Target: Type IV pilus assembly PilZ, from Gammaproteobacteria; the sequence may be one domain of the protein: MSTSNDKRIHPRLIHRAPVLVVIPDSGKTERLQMQDFSSGGVFINCLNDTLPQIGDEIQIQTLEIEDAPVLDVKVVRVIPQKGFAVEFM
Starting binder, a nanobody, numbered sequentially along the chain shown: QVQLQESGGGLVQAGGSLRLSCTASGRTSDTKVMGWFRQAPGKDREFVAAIFLLLMISDNAGSVKGRFTISRDNAKNTVYLQMNSLKPEDTAVYYCAASRSFSMYEEEDYVYWGQGTQVTVSS

In silico complex, binder last:
């Protein structure tokens, strides 16, 4: 967790890779695209009309490798018609 | 609780290549990042490269981009640093380190450290 005293610069790395996003309430799984990574999380492209809400806890699983771990993440930013950012928990 | 063991250091001529390995053992399940730092004589230890273990994401320091590549094998307990086009200024002790946080670049976020392996690049 970053504090107000954290003045370090955390670069944003372009990372275009497929990811499964699992919505726990409905059990729905979406295949979406990660666009970039920072030390705290990833931004996921999503053009759906309905996006997750800030504060939602969801699951993601990269499709880059077989049997990748399922990760618990929290939605921290939503940009309509672009996607949403998640932080790792 | 995590032990890190480096190997692969040594003496190499400028322009040559060397591959370092770092094997993690112990309670590795809560480790998020593994990386490499180096310390040349009389200098502060500096970030070289790191890899985020939960996704296929890595980054290198600017001074080594294009020359060094960090990777992991499918067993997931070993991380490699492939060092190509080596220069005398790459001479340093190279340390493997591991972090329980999601930050890759900051030395203070790494809680587990290896003993280091010497890399010497001669002219």
């Amino acid at each position: 967790m970053s504090t107000s005293n954290d003045k370090r610069i955390h670069p944003r790395l372009i990372h275009r890779a497929p990811v499964l996003v699992v919505i726990p309430d409905s059990g729905k799984t979406e295949r979406l695209q990660m666009q970039d990574f920072s030390s705290g999380g990833v931004f996921i492209n999503c053009l759906n009309d309905t996006l997750p809400q800030i504060g939602d806890e969801i699951q993601i699983q990269t499709l880059e490798i077989e049997d990748a771990p399922v990760l618990d993440v929290k939605v921290v930013r939503v940009i309509p018609q672009k996607g949403f950012a998640v932080e790792f928990m | 609780q995590v032990q890190l063991q480096e190997s692969g250091g040594g003496l190499v001529q400028a322009g040559g290549s060397l591959r370092l390995s770092c094997t993690a053992s112990g309670r590795t399940s809560d480790t998020k990042v593994m990386g490499w730092f180096r310390q040349a004589p009389g200098k502060d230890r500096e970030f070289v490269a790191a890899i985020f273990l939960l996704l296929m994401i890595s980054d290198n320091a600017g001074s080594v981009k294009g020359r060094f590549t960090i990777s992991r094998d499918n067993a997931k307990n070993t991380v490699y640093l492939q060092m190509n086009s080596l220069k005398p200024e790459d001479t340093a002790v190279y340390y493997c380190a591991a972090s329980r946080s999601f930050s890759m670049y900051e030395e203070e976020d790494y809680v587990y450290w290896g003993q280091g392996t010497q890399v010497t690049v001669s002219s």
Both the complexes and the verdicts on binding come from computed models, not from measurements.

### Trial 1: Leu54→Asn

The first mutation replaces Leu54, in CDR2 of the binder, with asparagine. The variant is less likely to bind, by the model. In the baseline, Leu54 rests against Leu71 of the target, one nonpolar side chain against another. Asn54 has no position the model can place with confidence. A likely reason is polarity: asparagine's amide gains little from a greasy neighbor such as Leu71. The starting design remains the baseline.

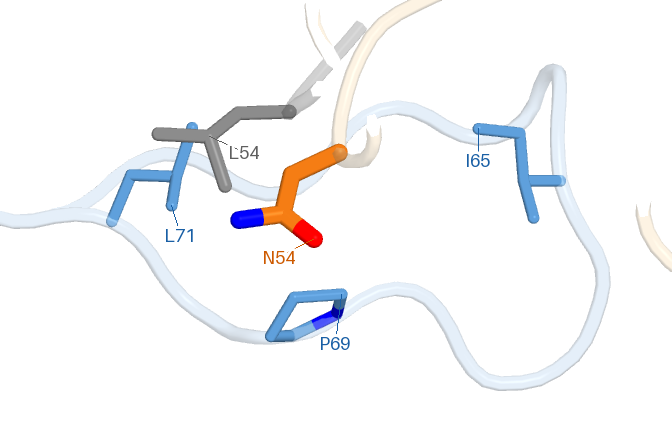
Close-up of Leu54→Asn, with the old side chain in gray, the new one in orange and target residues Ile65, Pro69 and Leu71 in blue. In every panel, a dashed line is a polar contact in that particular model; the discussion ignores those that don't recur across predictions.

### Trial 2: Glu106→Asp

Glu106 lies in CDR3, and here it becomes aspartate, an acid one carbon shorter. The variant is about as likely to bind as the baseline, by the model. Glu106 sits against Arg8 of the target, and Asp106 does the same. Keeping a negative charge beside a positive one probably explains why so little changes. The mutation is not carried forward.

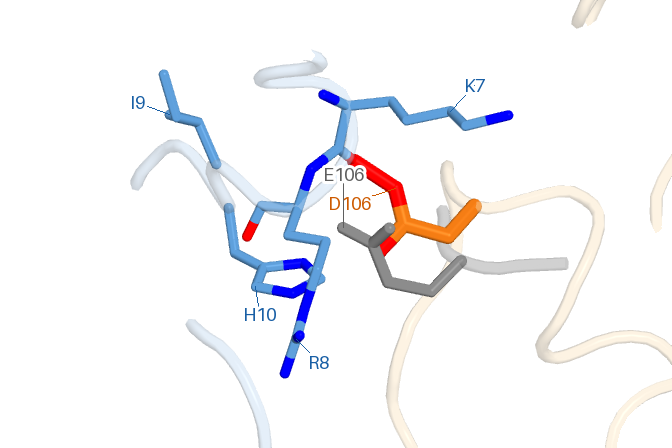
Close-up of Glu106→Asp, with target residues Lys7, Arg8, Ile9 and His10 drawn.

### Trial 3: Leu55→Ala

This mutation trims Leu55, in CDR2, to alanine. By the model, the variant is less likely to bind. Leu55 touches Thr62, Leu71 and Phe88 of the target, a largely nonpolar group. Ala55 is still nonpolar but much smaller, and its placement in the model is uncertain. The simplest inference is that a methyl group offers too little surface to replace what leucine covers. The baseline stays unchanged.

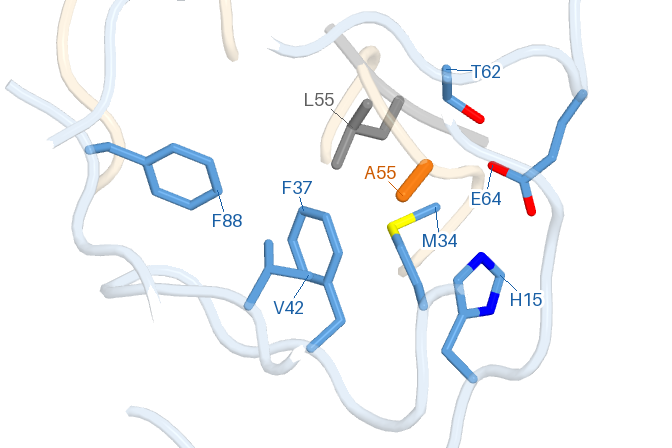
Close-up of Leu55→Ala, with target residues including Met34, Thr62 and Phe88 drawn.

### Trial 4: Leu54→Pro

Position 54 is tested again, this time with proline. The variant is more likely to bind, by the model, and becomes the new baseline. Pro54 keeps the contact with Leu71 that Leu54 made. Nearby, Leu55 gains a contact with Met34 of the target, while Met56 loses one with Glu64. Proline is nonpolar, unlike the asparagine of trial 1, and its ring makes the backbone more rigid; a loop held closer to its bound shape may account for the gain.

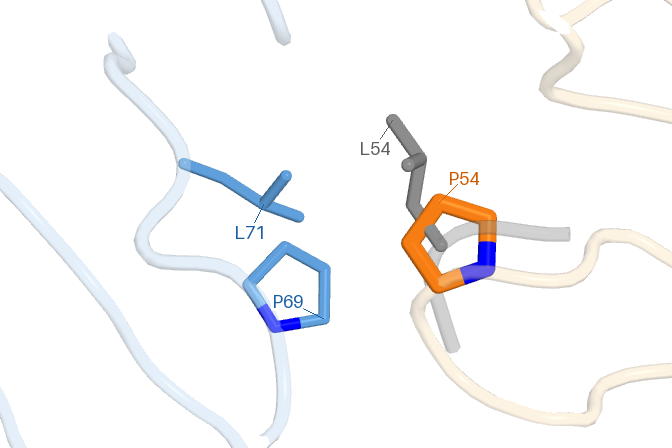
Close-up of Leu54→Pro, with target residues Pro69 and Leu71 drawn.

### Trial 5: Ile57→Leu + Phe102→Pro

Two mutations are made together on the Pro54 baseline, one in CDR2 and one in CDR3. The pair is less likely to bind, by the model. Ile57 touches His15 and Phe37 of the target, and Phe102 lies against Phe88. Neither replacement settles into a dependable position. Proline lacks the aromatic ring of phenylalanine, which may contribute, but this trial cannot divide the loss between the two sites. The baseline is kept.

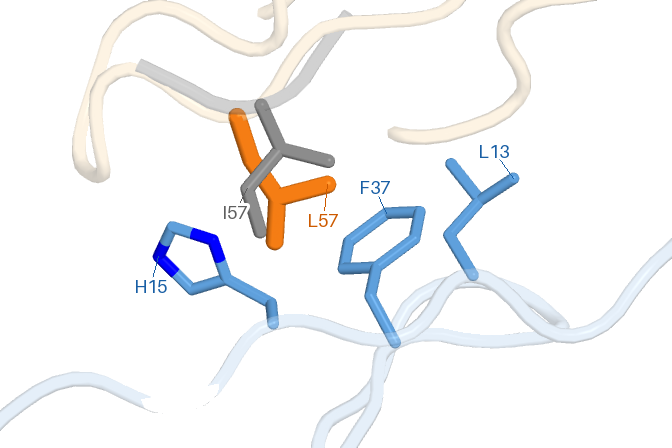
Close-up of Ile57→Leu from the double variant, with target residues Leu13, His15 and Phe37 drawn.

### Trial 6: Phe102→Ala

Now Phe102 alone is changed, to alanine. The variant is less likely to bind, by the model, so the baseline stands. Phe102 meets Phe88 of the target in the baseline. With alanine the whole binder takes up a different pose, in which Ala102 touches Phe37 and Ser38 instead. Removing a large aromatic side chain probably takes away part of what favors the original pose.

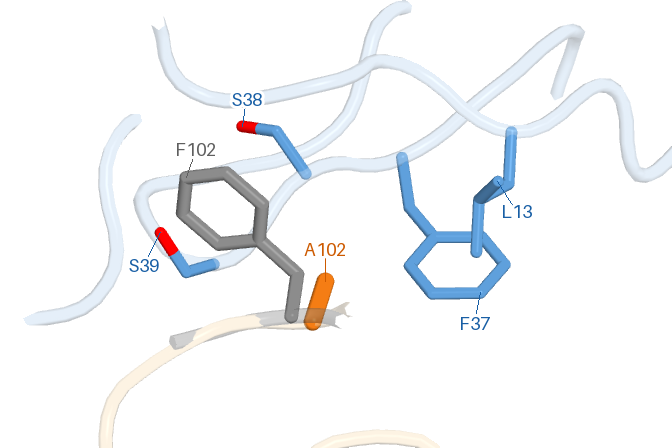
Close-up of Phe102→Ala, with the old binder laid onto the new pose and target residues Leu13, Phe37, Ser38 and Ser39 drawn.

### Trial 7: Ile57→Gly

Ile57, in CDR2, is replaced by glycine, which has no side chain beyond a hydrogen. By the model, this variant too is less likely to bind. The isoleucine contacts with His15 and Phe37 of the target have no confident replacement. The loss is plausibly one of nonpolar surface, since glycine has almost none to offer. The baseline does not move.

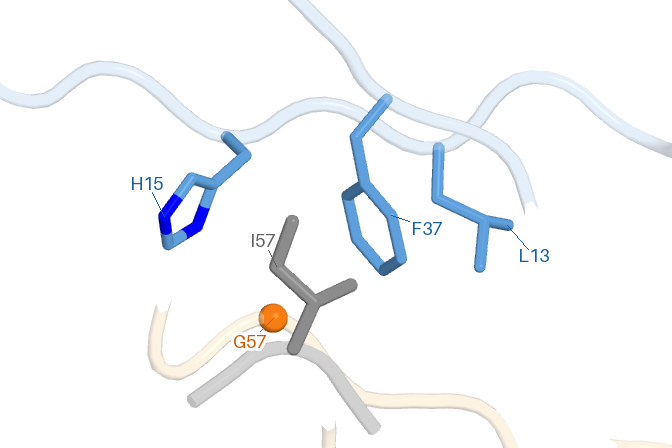
Close-up of Ile57→Gly, with target residues Leu13, His15 and Phe37 drawn.

### Trial 8: Tyr105→Arg + Glu108→Leu

Both mutations fall in CDR3. Together they make the variant far less likely to bind, by the model, and the baseline is retained. Tyr105 touches His10 and Pro11 of the target, whereas Glu108 has no steady contact in this baseline. Neither new side chain is placed with confidence. The pair adds a positive charge and removes a negative one close to the target's Arg8, so charge repulsion is a reasonable suspicion. The trial does not show which mutation costs more.

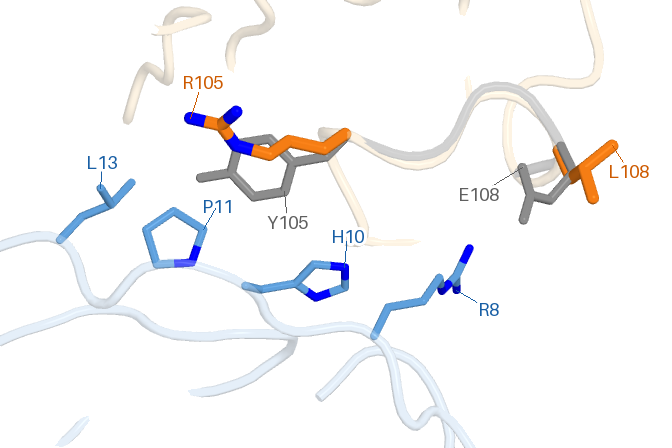
Close-up of Tyr105→Arg + Glu108→Leu, with the variant laid onto the earlier design's pose and target residues Arg8, His10, Pro11 and Leu13 drawn.

### Trial 9: Glu108→Lys

Here Glu108 is changed by itself, to lysine, reversing its charge. The variant is less likely to bind, by the model, and is set aside. Glu108 makes no steady contact in the baseline, and Lys108 finds no reliable place either, so contacts alone do not explain the result. Charge may: a lysine near the target's Arg8 sets two positive groups close together.

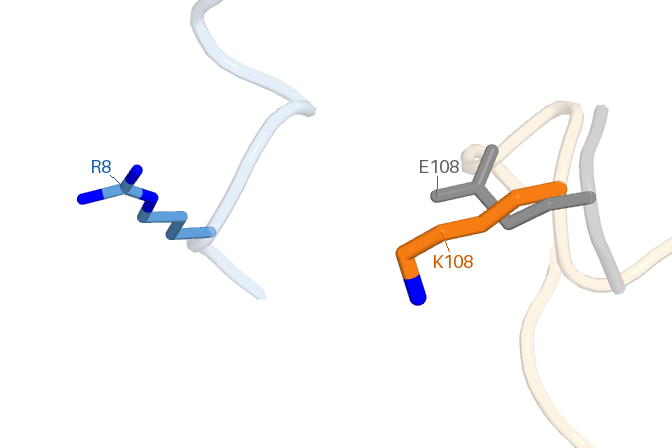
Close-up of Glu108→Lys, with target residue Arg8 drawn.

### Trial 10: Glu108→Asp

The same position now receives aspartate, which keeps the negative charge on a shorter side chain. The variant is about as likely to bind as the baseline, by the model. Neither the glutamate nor the aspartate holds a steady contact with the target. Set beside the lysine result, this suggests that the sign of the charge matters more here than the exact length of the acid. The baseline carries on as before.

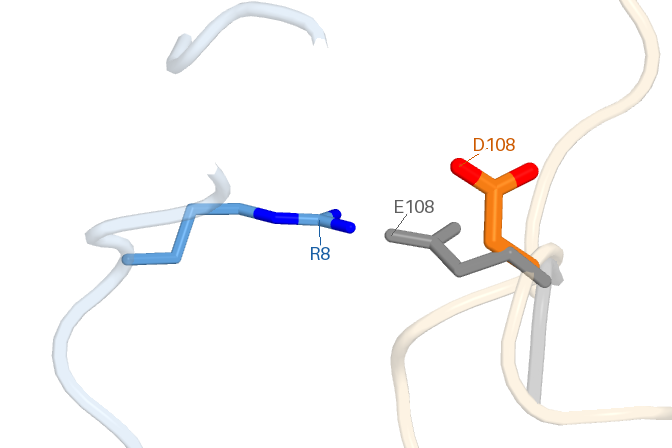
Close-up of Glu108→Asp, with target residue Arg8 drawn.

### Trial 11: Phe102→Leu

Phe102 is replaced by leucine, a sizeable nonpolar residue without a ring. The variant is less likely to bind, by the model. The baseline contact with Phe88 of the target is not confidently replaced. Because leucine is also nonpolar, greasiness alone seems not to be enough; the flat aromatic ring facing another aromatic residue may be what counts. Phe102 stays in the baseline.

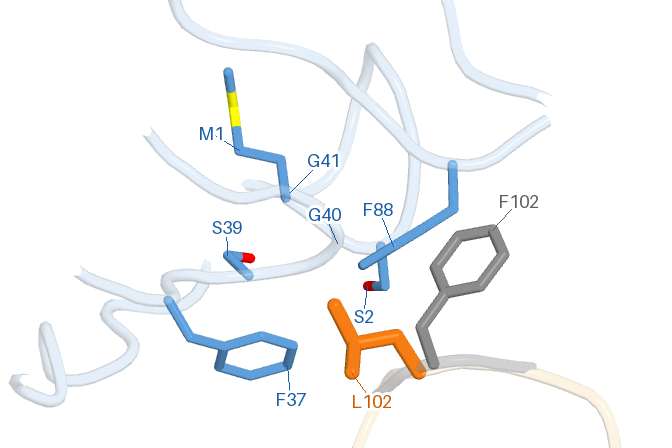
Close-up of Phe102→Leu, with the variant laid onto the earlier design's pose and target residues including Phe37, Ser39 and Phe88 drawn.

### Trial 12: Ile57→Val

Position 57 returns with valine, one carbon smaller than isoleucine. The variant is more likely to bind, by the model, and becomes the baseline, now carrying Pro54 and Val57. Val57 keeps both contacts of its predecessor, with His15 and Phe37 of the target, although Leu55 loses its contact with Leu71. The contacts show no clear source for the gain; a slightly smaller nonpolar side chain may simply fit better.

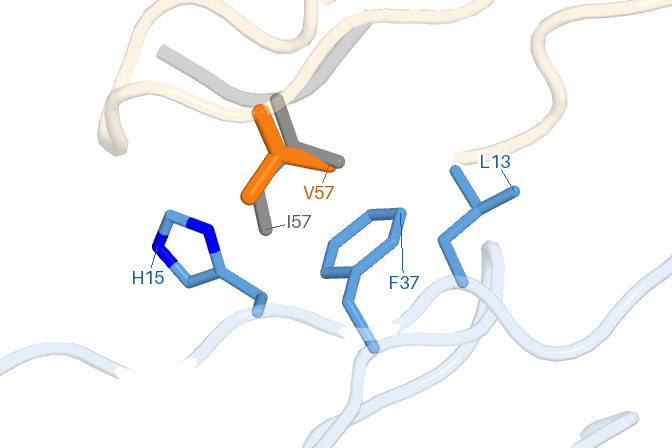
Close-up of Ile57→Val, with target residues Leu13, His15 and Phe37 drawn.

### Trial 13: Leu55→Trp

Leu55 is enlarged to tryptophan. The variant is less likely to bind, by the model, even though the new side chain reaches much further. Leu55 touches Met34, Phe37 and Thr62 of the target; Trp55 keeps these, adds Ile60, Gln61, Leu71 and Phe88, and hydrogen-bonds to the backbone of Pro69. Elsewhere, Glu106, Glu108 and Asp109 all lose their contacts with Arg8. Losing that charge pairing may outweigh the gains. The baseline keeps Leu55.

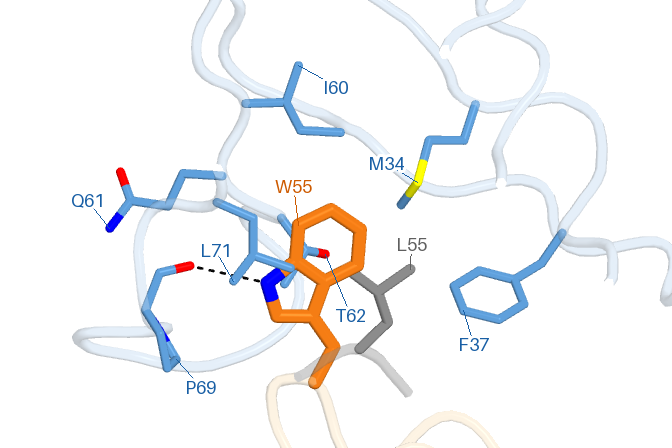
Close-up of Leu55→Trp, with target residues including Met34, Phe37, Pro69 and Leu71 drawn.

### Trial 14: Leu55→Trp + Tyr105→Trp

The same Trp55 is now joined by a second tryptophan, in CDR3. This pair is more likely to bind than the baseline, by the model, and replaces it. Trp55 makes the same broad set of contacts as before, including the hydrogen bond to the backbone of Pro69. The pose shifts, and position 105 moves from Pro11 to Leu13 and Ser38 of the target. Glu106 and Glu108 still lose Arg8, and Met56 loses Ile65. Since Trp55 alone does worse, Trp105 appears to make the difference in its company, perhaps through its larger aromatic surface. Trp105 without Trp55 is not tested.

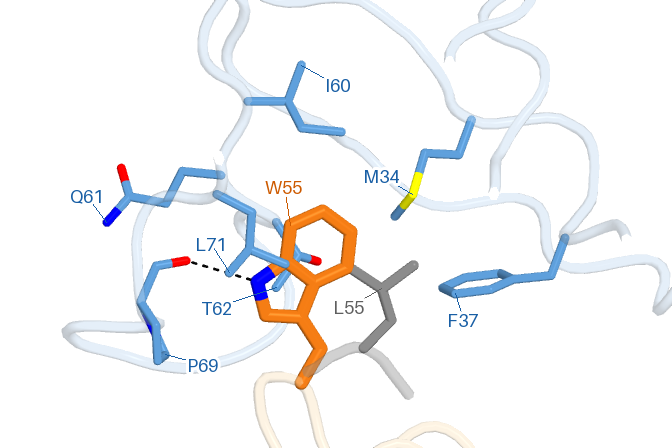
Close-up of Leu55→Trp from the double variant, with target residues including Met34, Phe37, Pro69 and Leu71 drawn.

### Trial 15: Pro54→Met

On the new baseline, Pro54 is exchanged for methionine. The variant is far less likely to bind, by the model. Pro54 touches Leu71 of the target, while Met54 has no well-defined position. Methionine is nonpolar too, so the likely cost is flexibility: its long side chain and freer backbone replace a rigid ring. Pro54 remains.

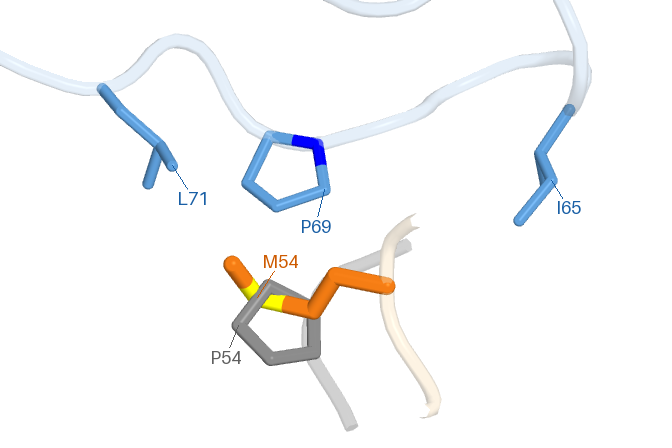
Close-up of Pro54→Met, with target residues Ile65, Pro69 and Leu71 drawn.

### Trial 16: Phe102→Ile

Phe102 is changed to isoleucine, which is branched and nonpolar. The variant is less likely to bind, by the model, and the baseline is unchanged. Ile102 keeps the contact with Phe88 of the target and adds Phe37, Ser39 and Gly41, so a count of neighbors would point the wrong way. The missing aromatic ring is again a plausible reason.

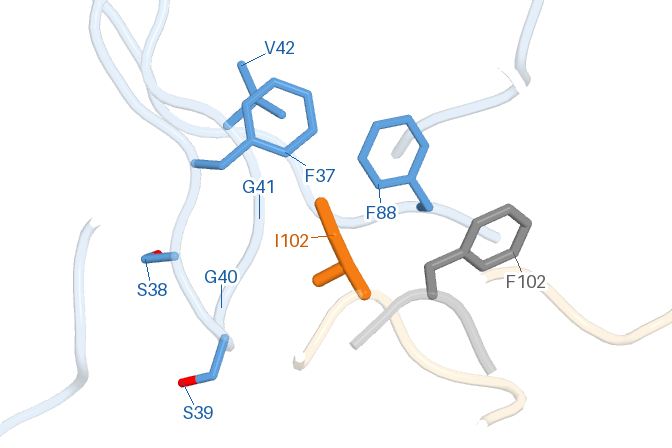
Close-up of Phe102→Ile, with target residues including Phe37, Ser39, Gly41 and Phe88 drawn.

### The overall best

The best design is the one from trial 14, with Pro54, Trp55, Val57 and Trp105: QVQLQESGGGLVQAGGSLRLSCTASGRTSDTKVMGWFRQAPGKDREFVAAIFLPWMVSDNAGSVKGRFTISRDNAKNTVYLQMNSLKPEDTAVYYCAASRSFSMWEEEDYVYWGQGTQVTVSS
It is far more likely to bind than the starting design, by the model, and its modeled interface is held with moderate confidence.

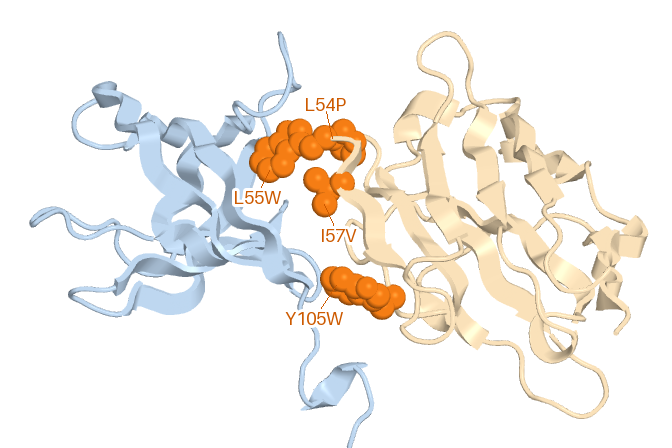
The whole final complex, with the target in pale blue, the binder in pale orange and the side chains that differ from the start as orange spheres.

### What this target wants from a binder

The predictions favor a mostly nonpolar, partly aromatic surface from CDR2 and CDR3, set against the target's Leu13, Met34, Phe37, Leu71 and Phe88. Position 54 favors proline against Leu71; asparagine, leucine and methionine all do worse. Position 57 favors a compact, branched nonpolar side chain, with valine ahead of isoleucine and glycine poor; leucine is tried only alongside another mutation, so its own effect is open. Position 102 favors phenylalanine facing Phe88, as alanine, leucine and isoleucine each fall short.

Positions 55 and 105 are best considered together. Alanine is too small at 55, and tryptophan there pays off only with tryptophan at 105. Near Arg8, the predictions favor avoiding added positive charge: lysine at 108 does worse, while aspartate serves as well as glutamate at 106 and 108. Yet the best design gives up the contacts of both acids with Arg8, so these seem helpful rather than essential. The broader lesson is that more contacts do not guarantee a better prediction; a side chain has to suit its neighbors and leave the rest of the interface in working order.